# Reading a Nanobody Interface on GldC

A tryptophan on a strand of the bacterial gliding motility protein GldC supplies the largest side chain of this binding site, which also spans helices and loops. None of the nanobodies discussed here has been made or assayed, and every structure and outcome is computed.

Target sequence: MMKKTRITIDVTLDKNHVPDQLSWSAPDGGIDKQETHAMFLSTWDKQAQESARIDLWTKEMPVDQMRVFVHQTLVGIRNSYMKATQDVEMGEAFQQFCDYFSSEHKLGKAQKTKDSN

Starting nanobody: QVQLQESGGGSVQAGGSLRLSCVASGSIGNIGDMDWYRQAPGKQRELVAGITLVLIAIYGDFVKGRFTISRDNAKNTVYLQMDSLKPEDTAVYYCAAEIYRYVTGVEIYWGHGTQVTVSS

Backbone model:
């Protein structure tokens, strides 16, 4: 039995065609026009064996939040890579870079009280 | 503190069914993927099934349509319906959740596991 599901991305552009608002929906997941400020999308063209990427962020996305977003994205990609390939050695090396990225940008050091719970 | 609590394990005859549940609780923030893994004695832990926050599922090759993963985002709960069970499905089944936090980054939390025993 085949099921179809839909993920929708809505981009509101200003007069210079720069993203002003981003939102997304996935009704099967209970997500309806959830606002966001950044979205990275990578698709795989099977015949060309190439990726196509659409990376969006609003003009109000702060640089410090972009760093956090990129770090979380890297860890998520590492986790998905591990699920798809079971490549433990590369997964560990990948995590080491994620940890390096976080340390070099001092992510998490300003939020000490949240760690205690 | 995030806690994952599995339930629904037990003993069943070959050909039978079991339904596993796992509830995430505590300071959970945003949950990404929720997964089921299993580990039999002397073997490596292996992915049984995973499901995204938008309810798109993946399965390990050995499942061959016998198991169905599902998820209720409002309850932070993932389920595994296990049908047509075989003795080789005997293992401890673990729930895992990918948790996104600003302070600590991204972590995978694991439950304590629930035993599934399938006798011939």
């Amino acid at each position: 039995m085949m099921k179809k599901t839909r993920i929708t991305i809505d981009v509101t552009l200003d007069k210079n065609h720069v993203p002003d608002q981003l939102s997304w929906s996935a009704p099967d997941g209970g997500i309806d026009k959830q606002e966001t400020h950044a979205m990275f999308l990578s698709t795989w063209d099977k015949q060309a064996q190439e990726s196509a990427r659409i990376d969006l962020w609003t003009k109000e996305m702060p640089v410090d939040q972009m760093r956090v977003f990129v770090h979380q994205t890297l860890v998520g990609i590492r986790n998905s890579y591990m699920k798809a390939t079971q490549d433990v050695e590369m997964g560990e090396a990948f995590q080491q870079f994620c940890d390096y990225f976080s340390s070099e940008h001092k992510l998490g050091k300003a939020q000490k009280t949240k760690d205690s719970n | 503190q995030v806690q994952l609590q599995e339930s629904g394990g037990g003993s069943v005859q070959a050909g039978g069914s079991l339904r596993l549940s796992c509830v995430a609780s505590g300071s959970i923030g945003n949950i990404g993927d929720m997964d089921w893994y299993r580990q039999a004695p002397g073997k490596q832990r292996e992915l049984v099934a995973g499901i995204t926050l938008v309810l798109i599922a993946i399965y390990g090759d050995f499942v061959k349509g016998r198991f169905t993963i599902s998820r209720d985002n409002a309850k932070n709960t993932v389920y595994l319906q296990m049908d047509s069970l075989k003795p080789e499905d005997t293992a401890v089944y673990y729930c895992a959740a990918e948790i996104y936090r600003y302070v600590t980054g991204v972590e995978i939390y694991w439950g304590h596991g629930t035993q599934v025993t399938v006798s011939s």

Numbering runs sequentially along each chain, without an antibody scheme. The nanobody's CDR1 loop faces target Lys83, CDR2 lies near Thr5, Trp24 and Asp28, and CDR3 follows the helical residues from Val68 to Asn79 and reaches Gln111. Every substitution is in the nanobody, and each mutant is built from and compared with the baseline, the best design so far.

## Mutant 1

How do Ile56Lys and Tyr100Lys affect binding strength? Predicted binding decreases.

In the baseline, Ile56 of CDR2 rests against target Thr5 and Tyr100 of CDR3 against target Gln72. The mutant has no reliable pose. Charged lysines may be poor replacements for these packing side chains, but their effects cannot be separated.

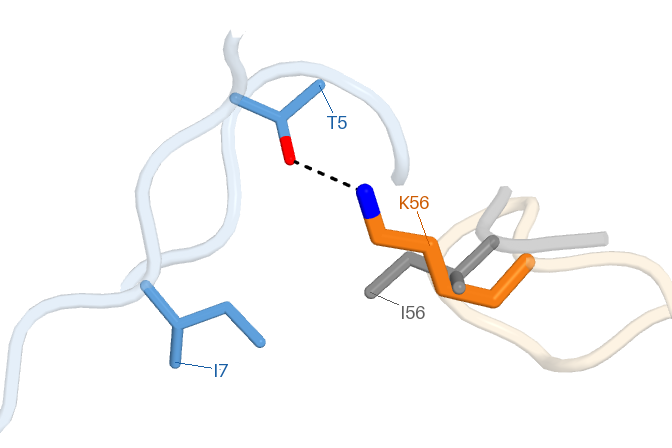
Ile56Lys is shown by target Thr5 and Ile7, with the old side chain gray, the new one orange and target residues blue. Each close-up shows one of several predicted models, with close polar atoms joined by dashes; a bond that most other predictions lack is treated as absent in the text.

## Mutant 2

Is the Val54Tyr, Arg101Tyr mutant a stronger binder than the baseline? No, it is predicted to be far weaker.

Val54 of CDR2 sits against target Trp24 and Ala26, whereas Arg101 of CDR3 only grazes target Gln72. No dependable pose emerges. A tyrosine ring may be too large for the valine's place, though both substitutions could contribute.

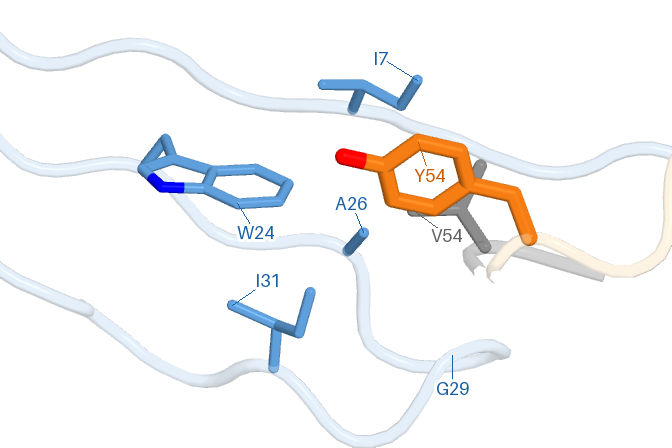
Val54Tyr appears among target Ile7, Trp24, Ala26, Gly29 and Ile31.

## Mutant 3

Would dropping Asp35Leu with Leu55Phe from the panel mean missing a better binder? No, modelled binding declines sharply.

Asp35 of CDR1 forms a salt bridge with target Lys83, and Leu55 of CDR2 lies against target Asp28 and Gly29. The mutant's placement is uncertain. Leucine cannot pair with a charge and phenylalanine adds bulk, so either could be responsible.

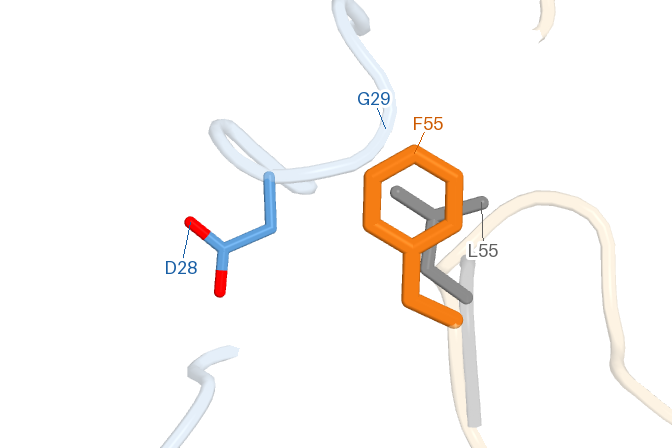
Leu55Phe is shown beside target Asp28 and Gly29.

## Mutant 4

Would Ile56Pro be preferred for engaging the target? No, the baseline is predicted to bind far better.

This single substitution replaces the side chain touching target Thr5 and leaves no trustworthy pose. Proline restricts the backbone and lacks an amide hydrogen, so it may distort CDR2.

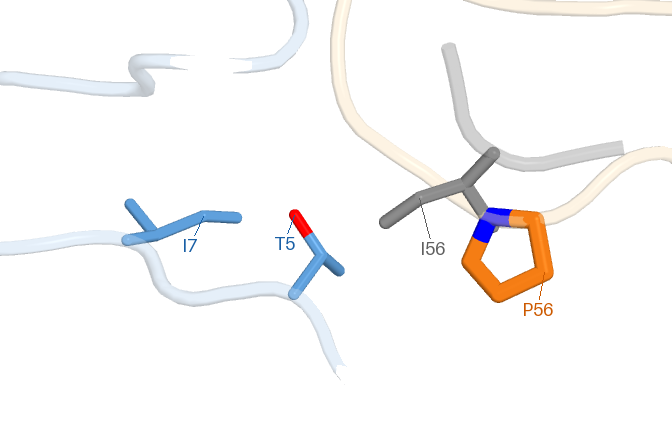
Ile56Pro is shown near target Thr5 and Ile7.

## Mutant 5

What do Arg101Tyr and Tyr102Trp do to binding strength? Predicted binding is about the same.

Tyr101 brushes target Gln72, as arginine did. In CDR3, Trp102 gives up tyrosine's packing against target Val68 and just reaches Ala110. Binder Leu53 also loses target Trp24, and Leu55 loses Gly29. The contacts do not explain why these losses cost so little. Tolerance of Arg101Tyr here makes Val54Tyr the likelier problem in mutant 2.

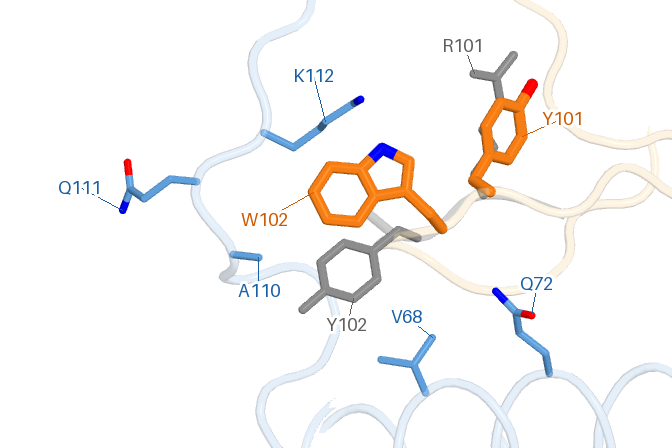
Tyr102Trp and Arg101Tyr appear with target Val68, Gln72, Ala110, Gln111 and Lys112.

## Mutant 6

Does the Asp33Asn, Asp35Glu mutant bind more strongly than the baseline? No, it is expected to be weaker.

Both CDR1 aspartates form salt bridges with target Lys83, and the mutant cannot be placed with confidence. Asparagine removes one charge and glutamate extends the other, suggesting that charge, reach or both matter.

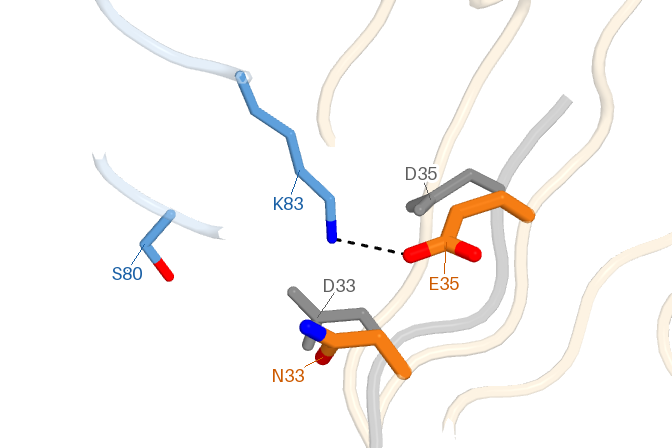
Asp35Glu and Asp33Asn are shown by target Ser80 and Lys83.

## Mutant 7

Would leaving out Leu53Met with Ile56Met mean overlooking a better binder? Yes, the mutant is predicted to bind better and becomes the baseline.

Met53 keeps leucine's contact with target Trp24, while Met56 packs against target Ile7 instead of Thr5. Flexible, unbranched methionine may settle more easily onto this hydrophobic patch. Neither CDR2 substitution can be credited alone.

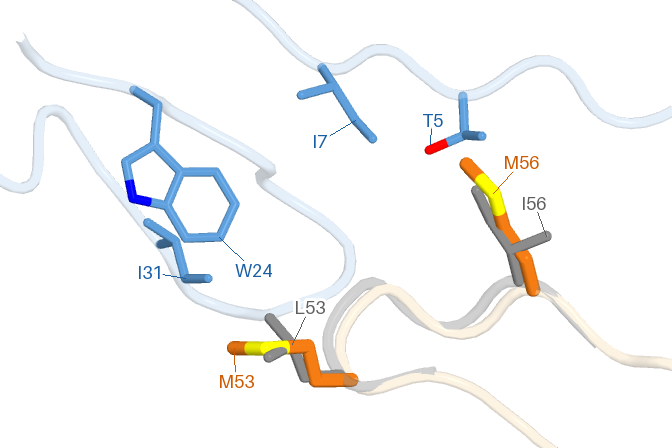
Leu53Met and Ile56Met appear with target Thr5, Ile7, Trp24 and Ile31.

## Mutant 8

Is Tyr100Leu with Val106Leu preferable for engaging the target? No, the baseline binds better in the prediction.

Leu100 loses tyrosine's hold on target Gln72. Further along CDR3, Val106 touches target Gln72 and Val75, but Leu106 keeps only Val75. Binder Glu98 gains a salt bridge with target Lys83, which apparently cannot offset losing both Gln72 contacts.

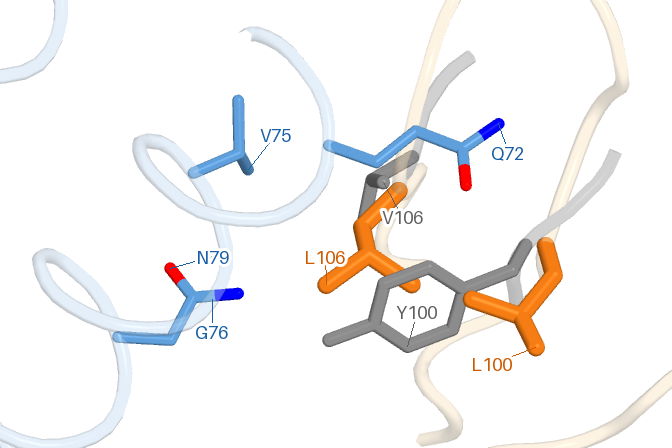
Val106Leu and Tyr100Leu are shown along target Gln72, Val75, Gly76 and Asn79.

## Mutant 9

What is the impact of Val106Leu and Ile108Phe? Computed binding strength decreases.

Leu106 again retains target Val75 without Gln72. Ile108 of CDR3 packs against target Asn79, which Phe108 merely skims, and binder Tyr102 loses target Val68. The larger side chains may seat the loop less well on the helix.

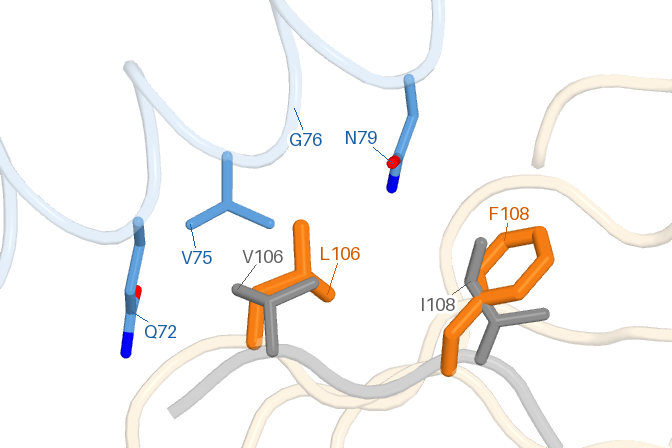
Val106Leu and Ile108Phe are shown along target Gln72, Val75, Gly76 and Asn79.

## Mutant 10

Is Arg101Ser a stronger binder than the baseline? Yes, it is predicted to be stronger, and it is carried forward.

Serine, like arginine, hardly touches target Gln72, but binder Glu107 now packs against target Lys109. The benefit seems indirect: a small residue may let CDR3 settle differently. Charge removal alone is a doubtful explanation, since mutant 5 also lacks this arginine.

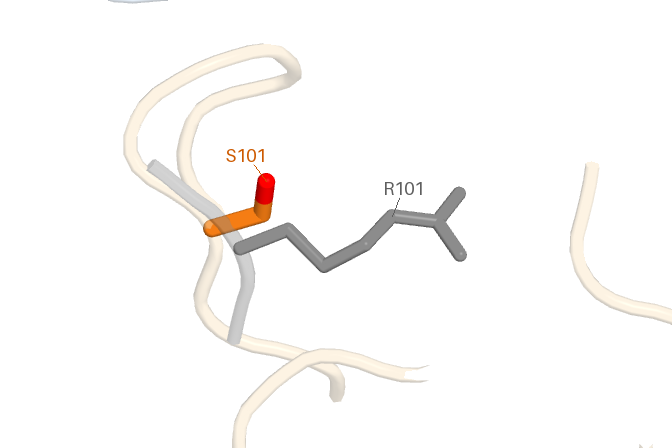
Arg101Ser is shown with no target residue near enough to draw.

## Mutant 11

Would omitting Thr104Glu sacrifice a better binder? No, predicted binding is about the same, so the baseline stays.

Thr104 of CDR3 lightly touches target Gly108 and Lys109, and Glu104 only brushes Lys109. The opposite charges are close but form no salt bridge.

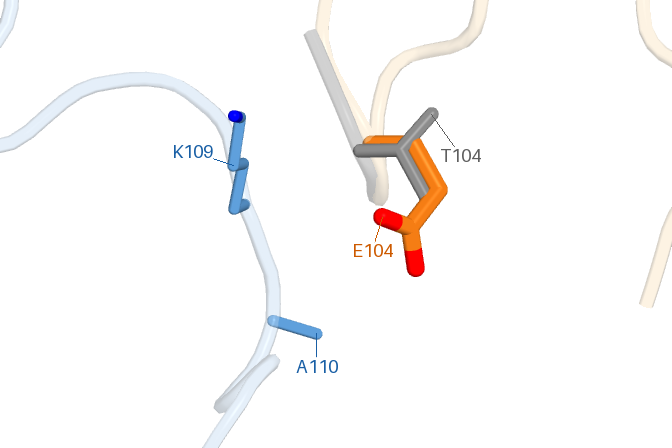
Thr104Glu is shown near target Lys109 and Ala110.

## Mutant 12

Would Met53Tyr with Glu98Leu be the preferred design? No, the baseline is expected to bind better.

Met53 contacts target Trp24 and Ile31 in this baseline, while Tyr53 keeps only Ile31. Leucine cannot make the hydrogen bond from Glu98 of CDR3 to target Asn79, and it only grazes Val75, Gly76 and Asn79. Framework Asn73 loses its hydrogen bond to the target's Gly29 backbone, and binder Glu107 leaves Lys109. The cost may come from either loop.

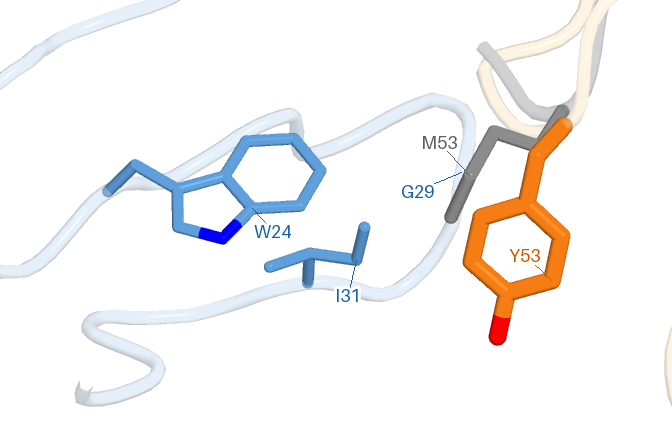
Met53Tyr appears with target Trp24, Gly29 and Ile31.

## Mutant 13

How do Ser101His and Val106Asn change binding strength? Predicted binding falls steeply.

His101 loses serine's faint contact with target Gln72. Asn106 preserves valine's packing against Gln72 and Val75 and adds a hydrogen bond to the Gln72 backbone. However, binder Glu98 stops packing against target Asn79, and Glu107 loses Lys109. Burying a polar amide may cost more than the bond repays, though histidine could share responsibility.

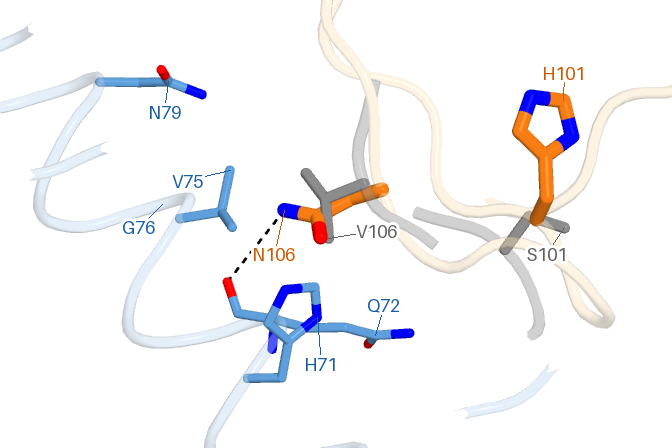
Val106Asn and Ser101His appear with target His71, Gln72, Val75, Gly76 and Asn79.

## Mutant 14

Does Val106Gln outperform the baseline? No, modelled binding is weaker.

Gln106 holds neither target Gln72 nor Val75, and the pose shifts, with binder Glu107 moving from target Lys109 to Val75. This single substitution, together with the leucine and asparagine mutants, suggests that the position suits a compact nonpolar side chain.

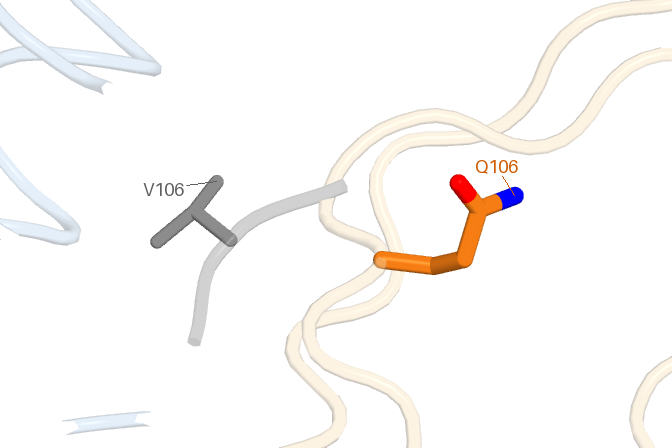
Val106Gln is shown with the old binder laid onto the new pose and no target residue close enough to draw.

## Mutant 15

Would discarding Asp33Thr mean missing a better binder? No, predicted binding declines.

The salt bridge to target Lys83 becomes a hydrogen bond from a neutral hydroxyl. Because a contact survives, the negative charge itself probably matters, consistent with mutant 6.

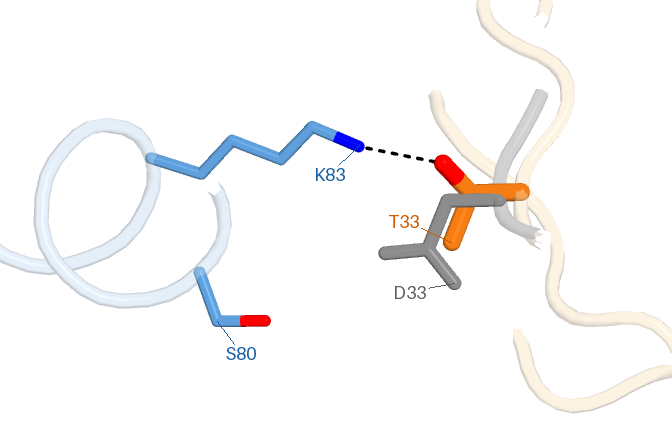
Asp33Thr is shown by target Ser80 and Lys83.

## Mutant 16

Would Leu55Gly with Ile58Trp be favored over the baseline? No, the baseline has the stronger computed binding.

Glycine has no side chain to maintain leucine's contact with target Asp28. Trp58 of CDR2 packs against target Lys83 as isoleucine did, but framework Leu47 loses its own Lys83 contact. A gap at 55 or crowding at 58 could account for the decline.

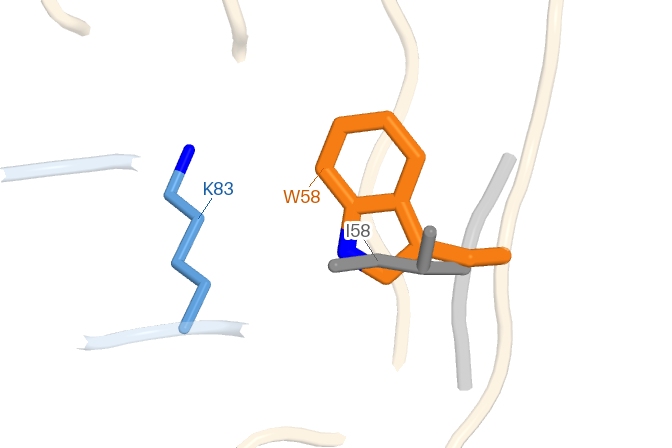
Ile58Trp is shown beside target Lys83.

## Mutant 17

What effect do Met56Leu and Val103Thr have? Predicted binding strength decreases.

Met56 packs against target Ile7, whereas Leu56 only skims Thr5 and Ile7. Thr103 of CDR3 brushes target Gly108 and Lys109 just as valine did, and binder Glu107 loses Lys109. Leucine's shorter reach is a plausible cause, but it is not isolated.

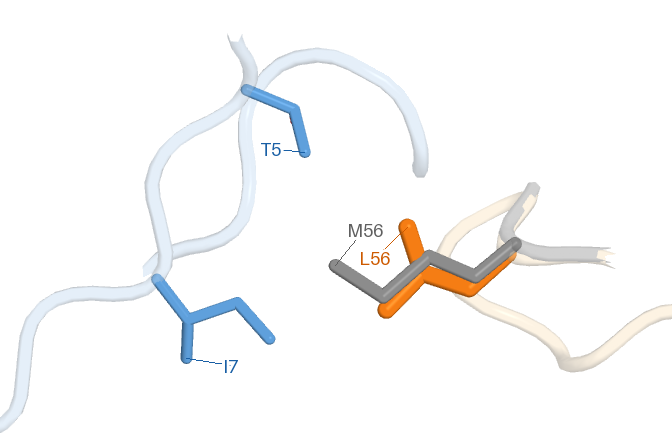
Met56Leu is shown near target Thr5 and Ile7.

## Mutant 18

Is the Thr52Asn, Val103Asp mutant stronger than the baseline? Yes, it is predicted to bind better and becomes the new baseline.

Position 52 of CDR2 makes no lasting target contact with either side chain. Asp103 retains valine's light touch on target Gly108 and Lys109 and also grazes Gln111 and Lys112. A negative charge may suit the two lysines, but it forms no salt bridge, and Asn52 might help by shaping its loop.

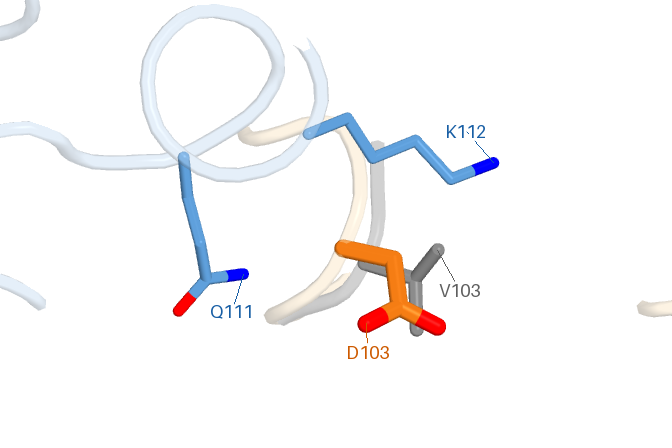
Val103Asp is shown near target Gln111 and Lys112.

## What GldC wants from a binder

The best design is mutant 18, carrying Thr52Asn, Leu53Met, Ile56Met, Arg101Ser and Val103Asp. It has a confidently modelled interface and is predicted to bind far better than the starting nanobody.

Final nanobody: QVQLQESGGGSVQAGGSLRLSCVASGSIGNIGDMDWYRQAPGKQRELVAGINMVLMAIYGDFVKGRFTISRDNAKNTVYLQMDSLKPEDTAVYYCAAEIYSYDTGVEIYWGHGTQVTVSS

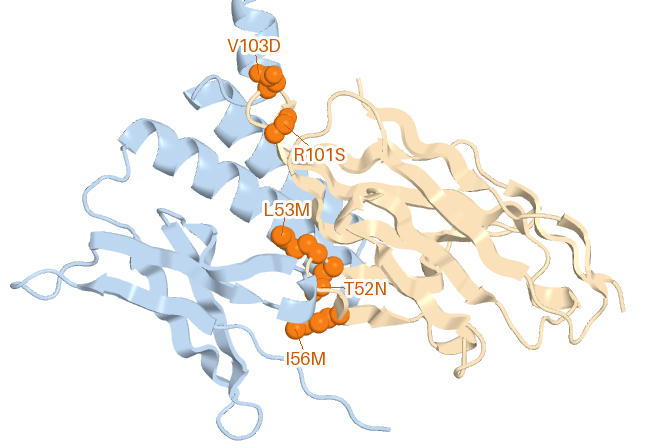
The final complex shows the target in pale blue, the nanobody in pale orange and side chains that differ from the start as orange spheres.

The predictions favor acidic partners for the target's lysines: binder Asp33 and Asp35 for Lys83, and Glu107, which now forms a salt bridge, for Lys109. In CDR2 they favor nonpolar packing, with Met53 on Trp24, Val54 on Trp24 and Ala26, Leu55 on Asp28 and Met56 on Ile7. Framework Asn73 adds a hydrogen bond to the Gly29 backbone.

In CDR3, the favored arrangement has Glu98 hydrogen bonding to target Asn79, Tyr100 against Gln72, and compact Val106 against Gln72 and Val75. Tyr102 packs against Val68 and hydrogen bonds to Gln111. Small serine suits position 101, and aspartate is accommodated at 103.

The predictions argue most directly against proline at 56, neutral threonine at 33 and glutamine at 106. Paired substitutions also caution, less certainly, against aromatic rings at 53 to 55, other replacements for Val106, and changes to Asp35, Glu98 or Tyr100.